# Heavy- and light-chain edits in an antibody Fv against a BON domain-containing protein

The binder covered a surface of helix, strand and loop on a BON domain-containing protein from Rhizobiaceae. A helical face lay beside a short strand, the loop leading into that strand carried two arginines, and a neighbouring loop mixed acidic and basic residues. All structures and changes in binding described here were predicted, and none was measured.

Target sequence: MLFPVLSNGVLTPDLGSTEATIACVLAYTYGLEECRIDVSVRDDHVLLSGTAPSCEAIEMAIGIAADLSPRRVVSDIEIVAPTAA

Starting Fv: VH: EVQLVQSGAEVKKPGESLKISCKGSGYRSTVGYTGWVRQMPGKGLEWMGDINLISSKTYYSEKFKVQVTISADKSISTAYLQWSSLKASDTAMYYCARTVDYEEINFAYWGQGTLVTVSS VL: DIVMTQTPLSLSVTPGQPASISCRSSQSLLDEDGKNLLHWYLQKPGQSPQLLIYEASNRDEGVPDRFSGSGSGTDFTLKISRVEAEDVGVYYCMQSYTSSETFGQGTKVEIK

Predicted complex (target, then binder):
């Protein structure tokens, strides 16, 4: 379930710990169940990538990541559209 | 695609406050980062800051972060640039600009500009 | 802040001839994904700026193919293969590598 991320230099912010936190919140968020979102915390931004079923899902993921990090959020999440009727 | 319409030109005196607006319209008008760019008379472009319309989180140029406030009202797709006390050196054209999406900060959409004149 | 230096600052071009504008950054703009976070804008007289090239080499929608961008790291070039009257204005590069974006000083292109 929630395993602490092993960190060298516990005195500095751990980019992997931030990644794990955002990924965890996204994984347990209602409305994002159909998403496959990878989180990467970079020097200057948080990158969200992967797939989502709609623009609304992407926007929700962006909002969550922005709330959990002071970094700018960048997204290259691909929309996997529902099958057309 | 987004269309950006800015509030009209302003003539002000030093010490007065001012809030100018940038309203987005069109498909997904609440998506992206909305930025503010200053152009002093006869000079180049200066990025002042931008705002994430989803989260309302703001990012400022160090030069401008104590001089202006950037805000947004997502319900009407509008971003704002605000001064508490104008100076004559604030006389400039102010553009708003918007990214296509959250993929990168490459301002693809631009407002028509708001001319702010501050003189005694 | 990343300093963006454009050369030349002014350029007079005979119609139909090529033009080349250089933009140099004080640090590399190449990100972890191999993208160069450098963009080119044109501001025609009396108009708002418009995006021409994003990520060093990609033309924005509707931009004629006579415009091309190249370069990587700290050195970037915008080329206009055959300058037309509608291409006059001031060209700016901008970096988005940091959260504190900066523009170059601008290059004024005019027809002689």
């Amino acid at each position: 379930m929630l395993f602490p991320v092993l960190s060298n230099g516990v005195l500095t912010p751990d980019l992997g710990s931030t990644e794990a936190t955002i990924a965890c919140v996204l994984a347990y968020t209602y409305g994002l169940e159909e998403c496959r979102i990878d989180v990467s915390v970079r020097d200057d931004h948080v990158l969200l990538s992967g797939t989502a079923p709609s623009c609304e899902a992407i926007e929700m993921a962006i909002g969550i990541a922005a709330d959990l990090s002071p970094r700018r959020v960048v997204s290259d999440i691909e929309i996997v559209a529902p099958t057309a009727a | 695609e987004v269309q950006l319409v800015q509030s009209g030109a302003e003539v002000k005196k030093p010490g007065e406050s001012l809030k100018i607006s940038c309203k987005g319209s069109g498909y997904r008008s609440t998506v992206g980062y909305t930025g503010w760019v200053r152009q002093m008379p006869g000079k180049g472009l200066e990025w002042m800051g931008d705002i994430n319309l989803i989260s309302s989180k703001t990012y400022y140029s160090e030069k401008f972060k104590v001089q202006v406030t950037i805000s947004a009202d997502k319900s009407i797709s509008t971003a704002y640039l605000q001064w508490s006390s104008l100076k004559a050196s604030d006389t400039a054209m102010y553009y708003c600009a918007r990214t296509v999406d959250y993929e990168e900060i490459n301002f693809a959409y631009w407002g028509q500009g708001t001319l702010v004149t501050v003189s005694s | 802040d990343i300093v963006m230096t454009q050369t030349p600052l002014s350029l007079s071009v005979t119609p139909g001839q090529p033009a080349s504008i250089s933009c140099r950054s004080s640090q590399s703009l190449l990100d972890e994904d191999g993208k160069n976070l450098l963009h080119w804008y044109l501001q025609k007289p009396g108009q708002s700026p418009q995006l021409l090239i994003y990520e060093a080499s990609n033309r924005d929608e509707g931009v004629p193919d006579r415009f091309s961008g190249s370069g990587s790291g700290t050195d970037f070039t915008l080329k206009i293969s055959r300058v037309e009257a509608e291409d006059v204005g001031v060209y700016y590069c901008m970096q988005s590598y940091t959260s504190s974006e900066t523009f170059g000083q601008g290059t004024k292109v005019e027809i002689k």

Binder residues carry the prefix H: (heavy chain) or L: (light chain), and target residues carry none. Numbering runs sequentially along each chain and follows no antibody scheme. Each trial was made from, and compared with, the best design so far, called the parent.

At the start, H:Tyr33, H:Tyr59 and H:Ile105 lay against target Arg72, while H:Asp50 and L:Glu101 formed salt bridges with it. H:Ile54 and H:Tyr102 met the helix, and CDR-L1 paired two acidic side chains with Arg42.

## Trial 1: glycine in place of H:Tyr102

The binder with glycine in place of H:Tyr102 was predicted to be comparable to the parent, which was retained. In CDR-H3, the tyrosine had rested against Ile62 and Ser75 and made a backbone-to-backbone hydrogen bond with Ser75. Glycine only grazed Val74 and Ser75. Several other contacts were lost, including the salt bridge from L:Glu32 to Arg42, but H:Val31 now met Ile62 and H:Tyr59 bonded to the Pro70 backbone, which may have compensated.

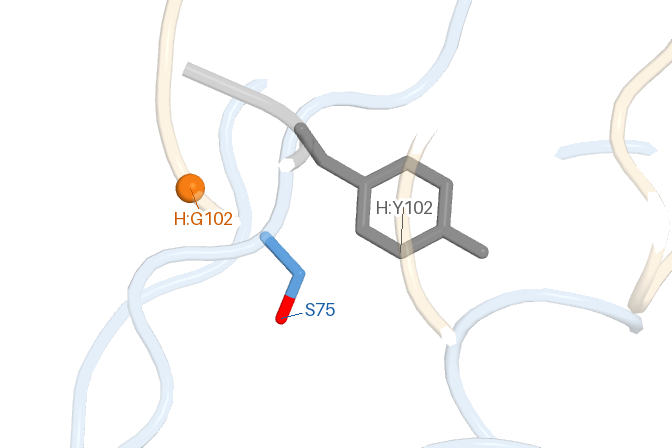
Glycine (orange) in place of H:Tyr102 (gray) beside target Ser75 (blue), with the parent laid onto the new pose. Each close-up shows one of several predicted models, with close polar atoms joined by dashes; a bond that most other predictions lack is treated as absent in the text.

## Trial 2: tyrosine in place of L:Glu101

The computed effect of tyrosine in place of L:Glu101 on binding was positive, and the variant became the parent. This CDR-L3 position exchanged its salt bridge with Arg72 for a hydrogen bond and packing against the same residue. Because H:Asp50 already supplied a countercharge, an aromatic ring may have served the arginine better than a second carboxylate. The gain came despite lost contacts between H:Arg28 and Cys55, H:Ile105 and Arg72, and L:Ser99 and Asp44.

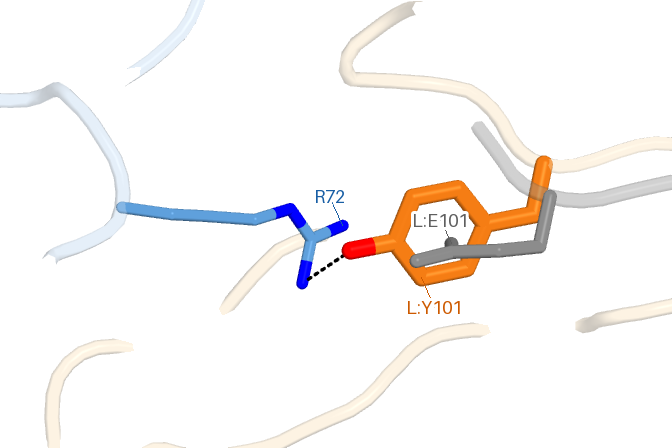
Tyrosine in place of L:Glu101, with target Arg72.

## Trial 3: aspartate in place of H:Tyr59

The binder with aspartate in place of H:Tyr59 was expected to bind far less avidly than the parent and was set aside. The CDR-H2 tyrosine had lain along Arg71 and Arg72 and hydrogen-bonded to the Arg71 backbone. The variant could not be placed reliably on the target, so its contacts were unknown. A short acidic side chain apparently could not replace the ring's reach and surface, even beside two arginines.

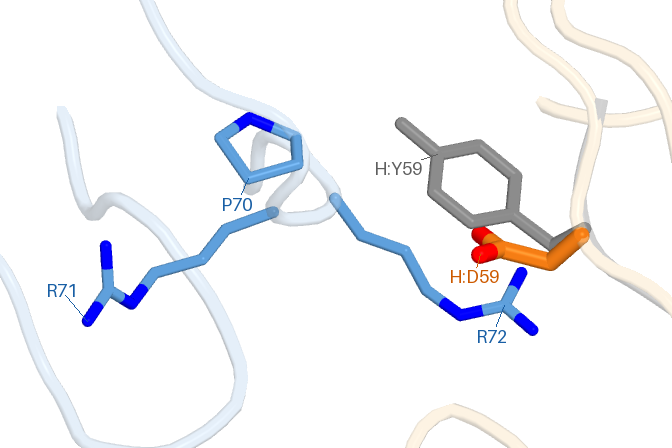
Aspartate in place of H:Tyr59, laid onto the parent's pose, with target Pro70, Arg71 and Arg72.

## Trial 4: arginine in place of L:Thr98

With arginine in place of L:Thr98, the modelled association seemed to hold, and the parent was kept. The CDR-L3 threonine had brushed Asp44, and arginine likewise only skirted Asp43 and Asp44, forming no salt bridge. Elsewhere, H:Arg28 gained a salt bridge with Glu59, while L:Asp33 lost its own with Arg42 and L:Ser99 lost its backbone hydrogen bond to Arg72. These changes may have roughly cancelled.

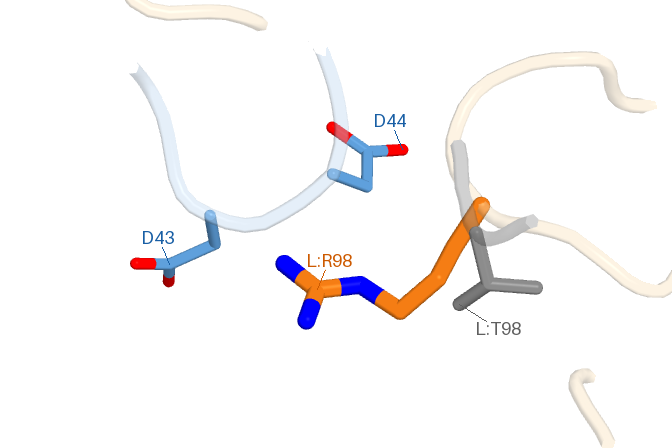
Arginine in place of L:Thr98, with target Asp43 and Asp44.

## Trial 5: phenylalanine in place of H:Ile54

Modelled with the target, the variant with phenylalanine in place of H:Ile54 was seemingly a much weaker binder, and it was dropped. The CDR-H2 isoleucine had fitted against Glu59 and Ile62 on the helix. No dependable arrangement of the complex emerged with phenylalanine. One plausible reading was that the larger, rigid ring lacked room against the helix.

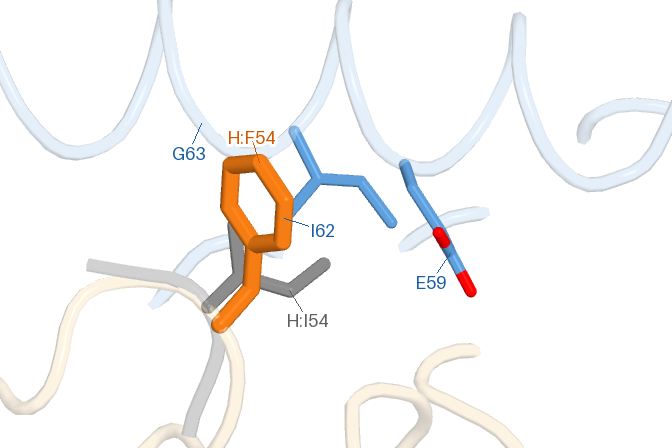
Phenylalanine in place of H:Ile54, with target Glu59, Ile62 and Gly63.

## Trial 6: leucine in place of H:Ile105

Leucine in place of H:Ile105 produced tighter predicted binding than the parent showed, and the edit was carried forward. In the parent, this CDR-H3 isoleucine made only marginal contact with Val74, whereas leucine settled against both Val74 and Arg72. The two side chains are isomers, so moving the branch one carbon outward probably brought nonpolar surface closer to the target.

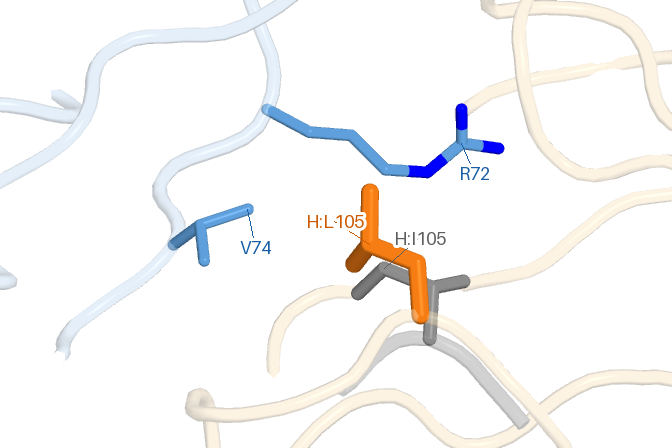
Leucine in place of H:Ile105, with target Arg72 and Val74.

## Trial 7: glycine in place of H:Ser55

The binder with glycine in place of H:Ser55 was predicted to be a weaker hit than the parent and was not kept. Both residues made only glancing contact from CDR-H2 with Ala66 and Asp67, although H:Val31 lost its packing against Glu59. The local contacts did not explain the result, but glycine may have loosened the loop.

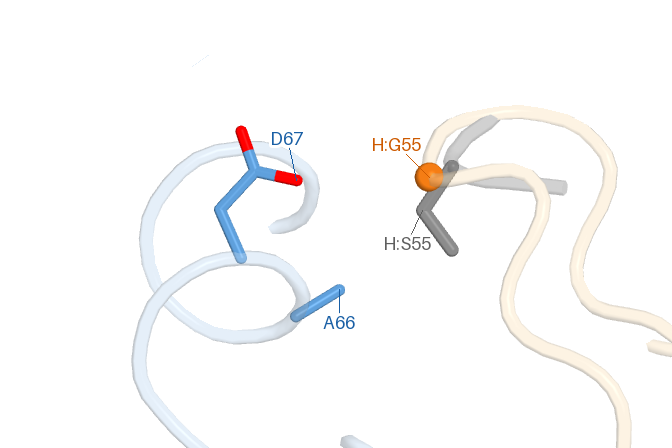
Glycine in place of H:Ser55, with target Ala66 and Asp67.

## Trial 8: serine in place of H:Glu103

Serine in place of H:Glu103 had a positive effect on computed binding and was adopted. The CDR-H3 glutamate had lightly touched Val74 and Ser75, and serine added only a similarly faint contact with Asp76. Packing was lost between H:Val31 and Glu59 and between H:Leu105 and Arg72, so the contacts offered no clear explanation. Removing a negative charge near Asp76 may have helped.

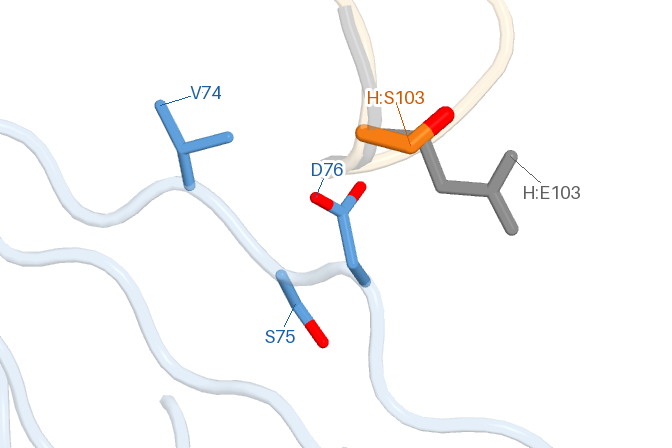
Serine in place of H:Glu103, with target Val74, Ser75 and Asp76.

## Trial 9: alanine in place of H:Thr34 and glycine in place of L:Thr98

The binder with alanine in place of H:Thr34 and glycine in place of L:Thr98 was expected to bind more avidly than the parent, and both edits were carried forward. Neither threonine nor alanine at the CDR-H1 position contacted the target consistently. L:Thr98 had grazed Asp44 and Arg72, and glycine grazed only Arg72. H:Leu105 regained its packing against Arg72, although L:Asp31 and L:Glu32 came close to the like-charged Asp44. Smaller residues may have let the loops resettle, but neither edit could be credited alone.

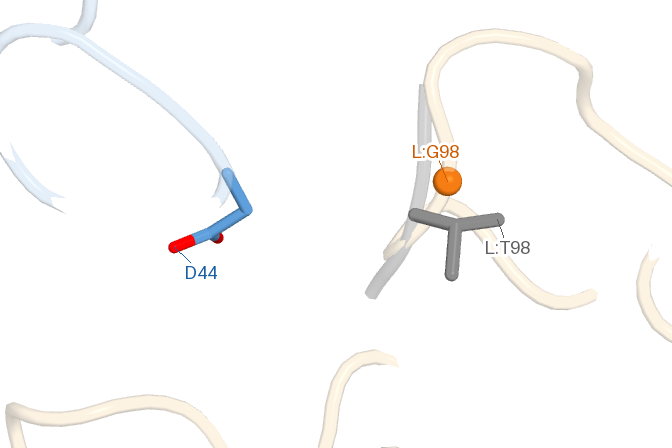
Glycine in place of L:Thr98, with target Asp44.

## Trial 10: leucine in place of H:Tyr102

With leucine in place of H:Tyr102, the predicted association seemed to deteriorate, so the parent stood. Leucine preserved both the packing against Ile62 and the backbone hydrogen bond with Ser75. The cost may have arisen elsewhere, since the framework residue H:Lys74 lost its salt bridge with Glu59 and H:Leu105 no longer lay against Arg72. The separation of L:Asp31 from Asp44 apparently did not compensate.

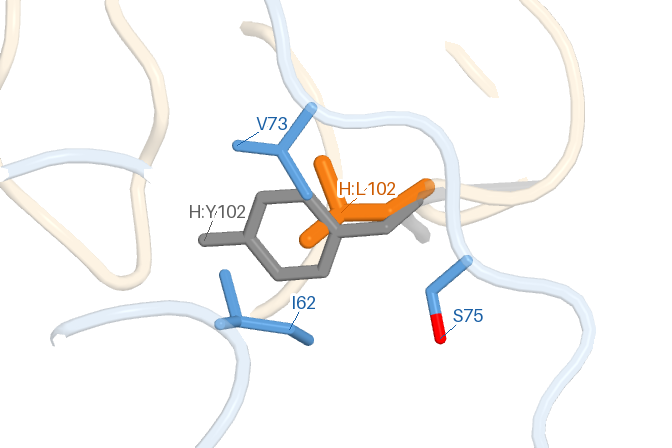
Leucine in place of H:Tyr102, with target Ile62, Val73 and Ser75.

## Trial 11: arginine in place of H:Tyr33 and leucine in place of H:Tyr59

The modelled variant with arginine in place of H:Tyr33 and leucine in place of H:Tyr59 was seemingly a far weaker binder, and neither edit was kept. H:Tyr33, in CDR-H1, had flanked Arg72 and hydrogen-bonded to the Val73 backbone. H:Tyr59 had covered Arg71 and Arg72 while bonding to the Pro70 and Arg71 backbones. The variant yielded no trustworthy binding geometry. Positive charge beside Arg72 and the loss of both phenolic rings were plausible causes that this trial could not separate.

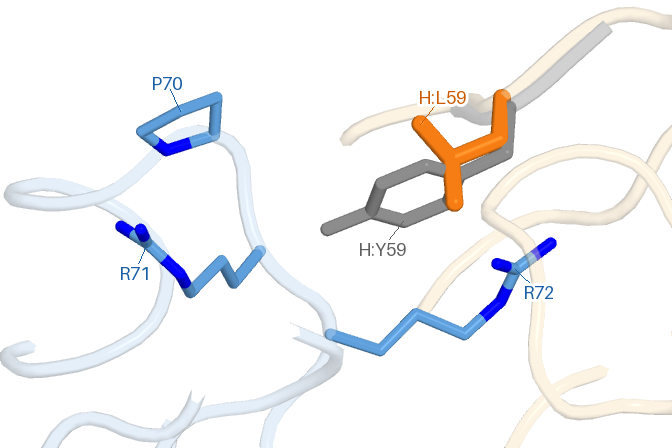
Leucine in place of H:Tyr59, laid onto the parent's pose, with target Pro70, Arg71 and Arg72.

## Trial 12: methionine in place of H:Tyr102

Methionine in place of H:Tyr102 produced computed binding equivalent to that of the parent, which was retained. Methionine kept the Ile62 contact and the backbone bond with Ser75, while L:Glu32 no longer sat close to Asp44. As with glycine in an earlier parent, the aromatic ring appeared dispensable.

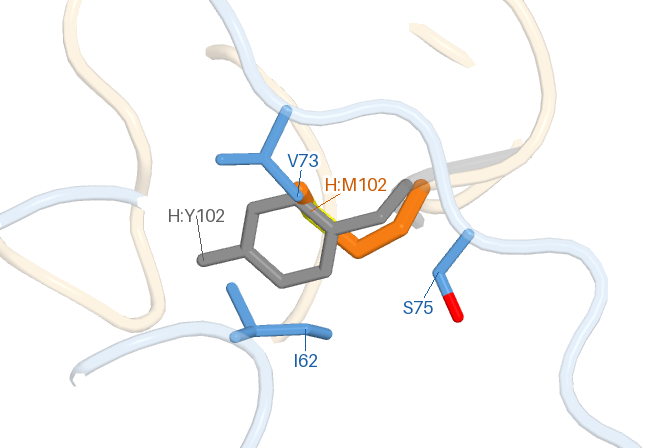
Methionine in place of H:Tyr102, with target Ile62, Val73 and Ser75.

## Trial 13: glutamate in place of H:Tyr102

The binder with glutamate in place of H:Tyr102 was a weaker predicted hit than the parent and was discarded. Glutamate kept the tyrosine's contacts and added packing against Ser75, and H:Lys57 gained packing against Ala66. Lost contacts therefore could not explain the outcome. A carboxylate beside the nonpolar Ile62 may have shed water without finding a countercharge.

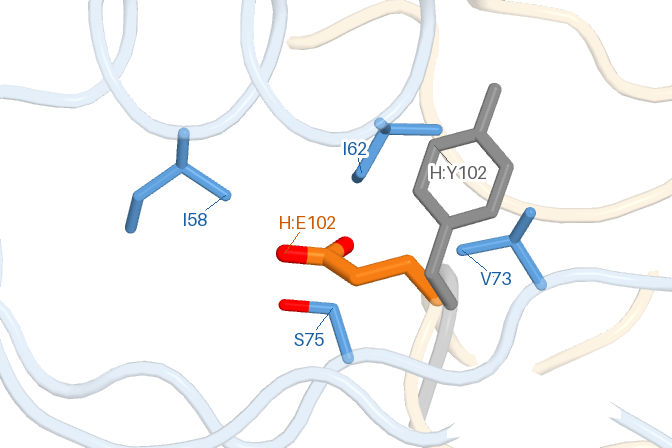
Glutamate in place of H:Tyr102, with target Ile58, Ile62, Val73 and Ser75.

## Trial 14: arginine in place of H:Tyr102 and glutamate in place of L:Asp31

The joint effect of arginine in place of H:Tyr102 and glutamate in place of L:Asp31 on predicted binding was negative, leaving the parent unchanged. Arginine gave up Ile62 and Ser75 and found no lasting partner. In CDR-L1, glutamate exchanged the aspartate's proximity to Asp44 for a salt bridge with Arg42, plus a hydrogen bond and packing with His45. The binder shifted, gaining helix contacts through H:Thr30, H:Val31 and H:Lys57 but losing those of H:Lys74 with Glu59, H:Leu105 with Arg72 and L:Glu32 with the Asp43 backbone. The losses may have outweighed the gains, although neither edit was tested alone.

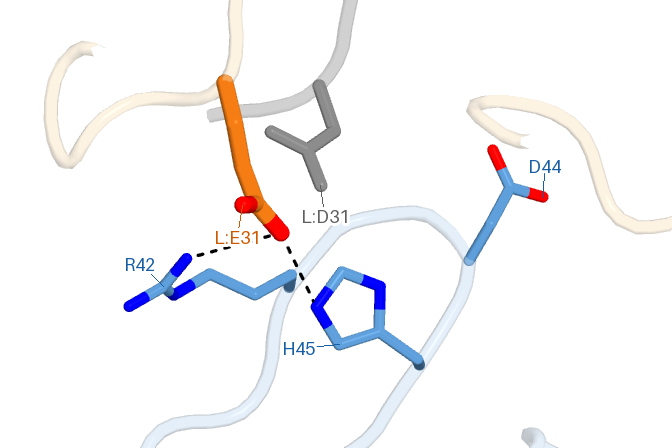
Glutamate in place of L:Asp31, with target Arg42, Asp44 and His45.

## Trial 15: arginine in place of L:Tyr101

The binder with arginine in place of L:Tyr101 was expected to bind less avidly than the parent and was not adopted. The arginine still lay against Arg72, but it lost the tyrosine's hydrogen bond and brought two positive charges together, which probably accounted for the decline.

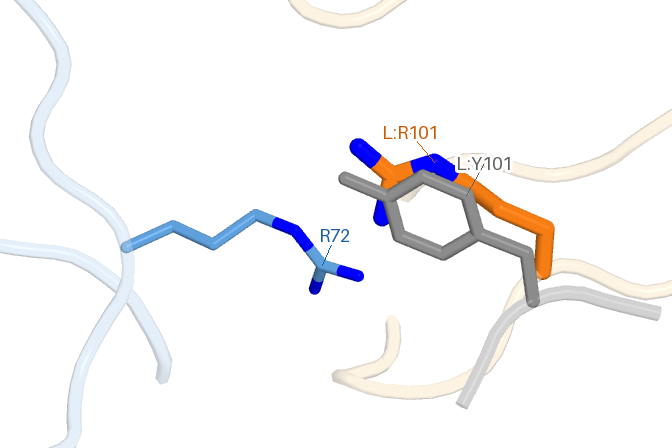
Arginine in place of L:Tyr101, with target Arg72.

## The retained edits and the target's preferences

The best design came from trial 9 and carried H:Ala34, H:Ser103, H:Leu105, L:Gly98 and L:Tyr101. It was predicted to bind far better than the start, and its interface was modelled with confidence.

Final Fv: VH: EVQLVQSGAEVKKPGESLKISCKGSGYRSTVGYAGWVRQMPGKGLEWMGDINLISSKTYYSEKFKVQVTISADKSISTAYLQWSSLKASDTAMYYCARTVDYSELNFAYWGQGTLVTVSS VL: DIVMTQTPLSLSVTPGQPASISCRSSQSLLDEDGKNLLHWYLQKPGQSPQLLIYEASNRDEGVPDRFSGSGSGTDFTLKISRVEAEDVGVYYCMQSYGSSYTFGQGTKVEIK

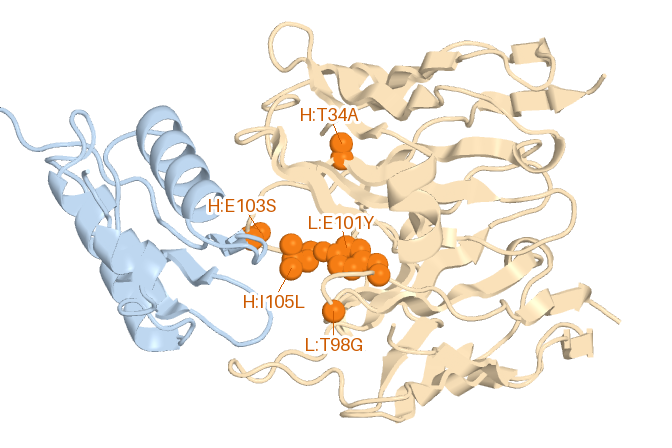
The final complex, with the target in pale blue, the binder in pale orange and the side chains that differ from the start as orange spheres.

The predictions favored enclosing Arg72 with H:Tyr33, H:Tyr59, L:Tyr101 and H:Leu105, with H:Asp50 as its countercharge and each tyrosine supplying both packing and hydrogen bonding. Along the helix, the favored design used the aliphatic H:Ile54 and the basic H:Lys57 and H:Lys74, while the acidic L:Asp33 paired with Arg42. H:Tyr102 bridged Ile62 and the Ser75 backbone, although methionine, and earlier glycine, did about as well. Small residues were favored at H:103 and, as a pair, at H:34 and L:98.

The predictions argued most strongly against aspartate at H:59, phenylalanine at H:54, and arginine at H:33 combined with leucine at H:59. They also disfavored glycine at H:55, leucine or glutamate at H:102, arginine there combined with glutamate at L:31, and a positive charge facing Arg72 from L:101.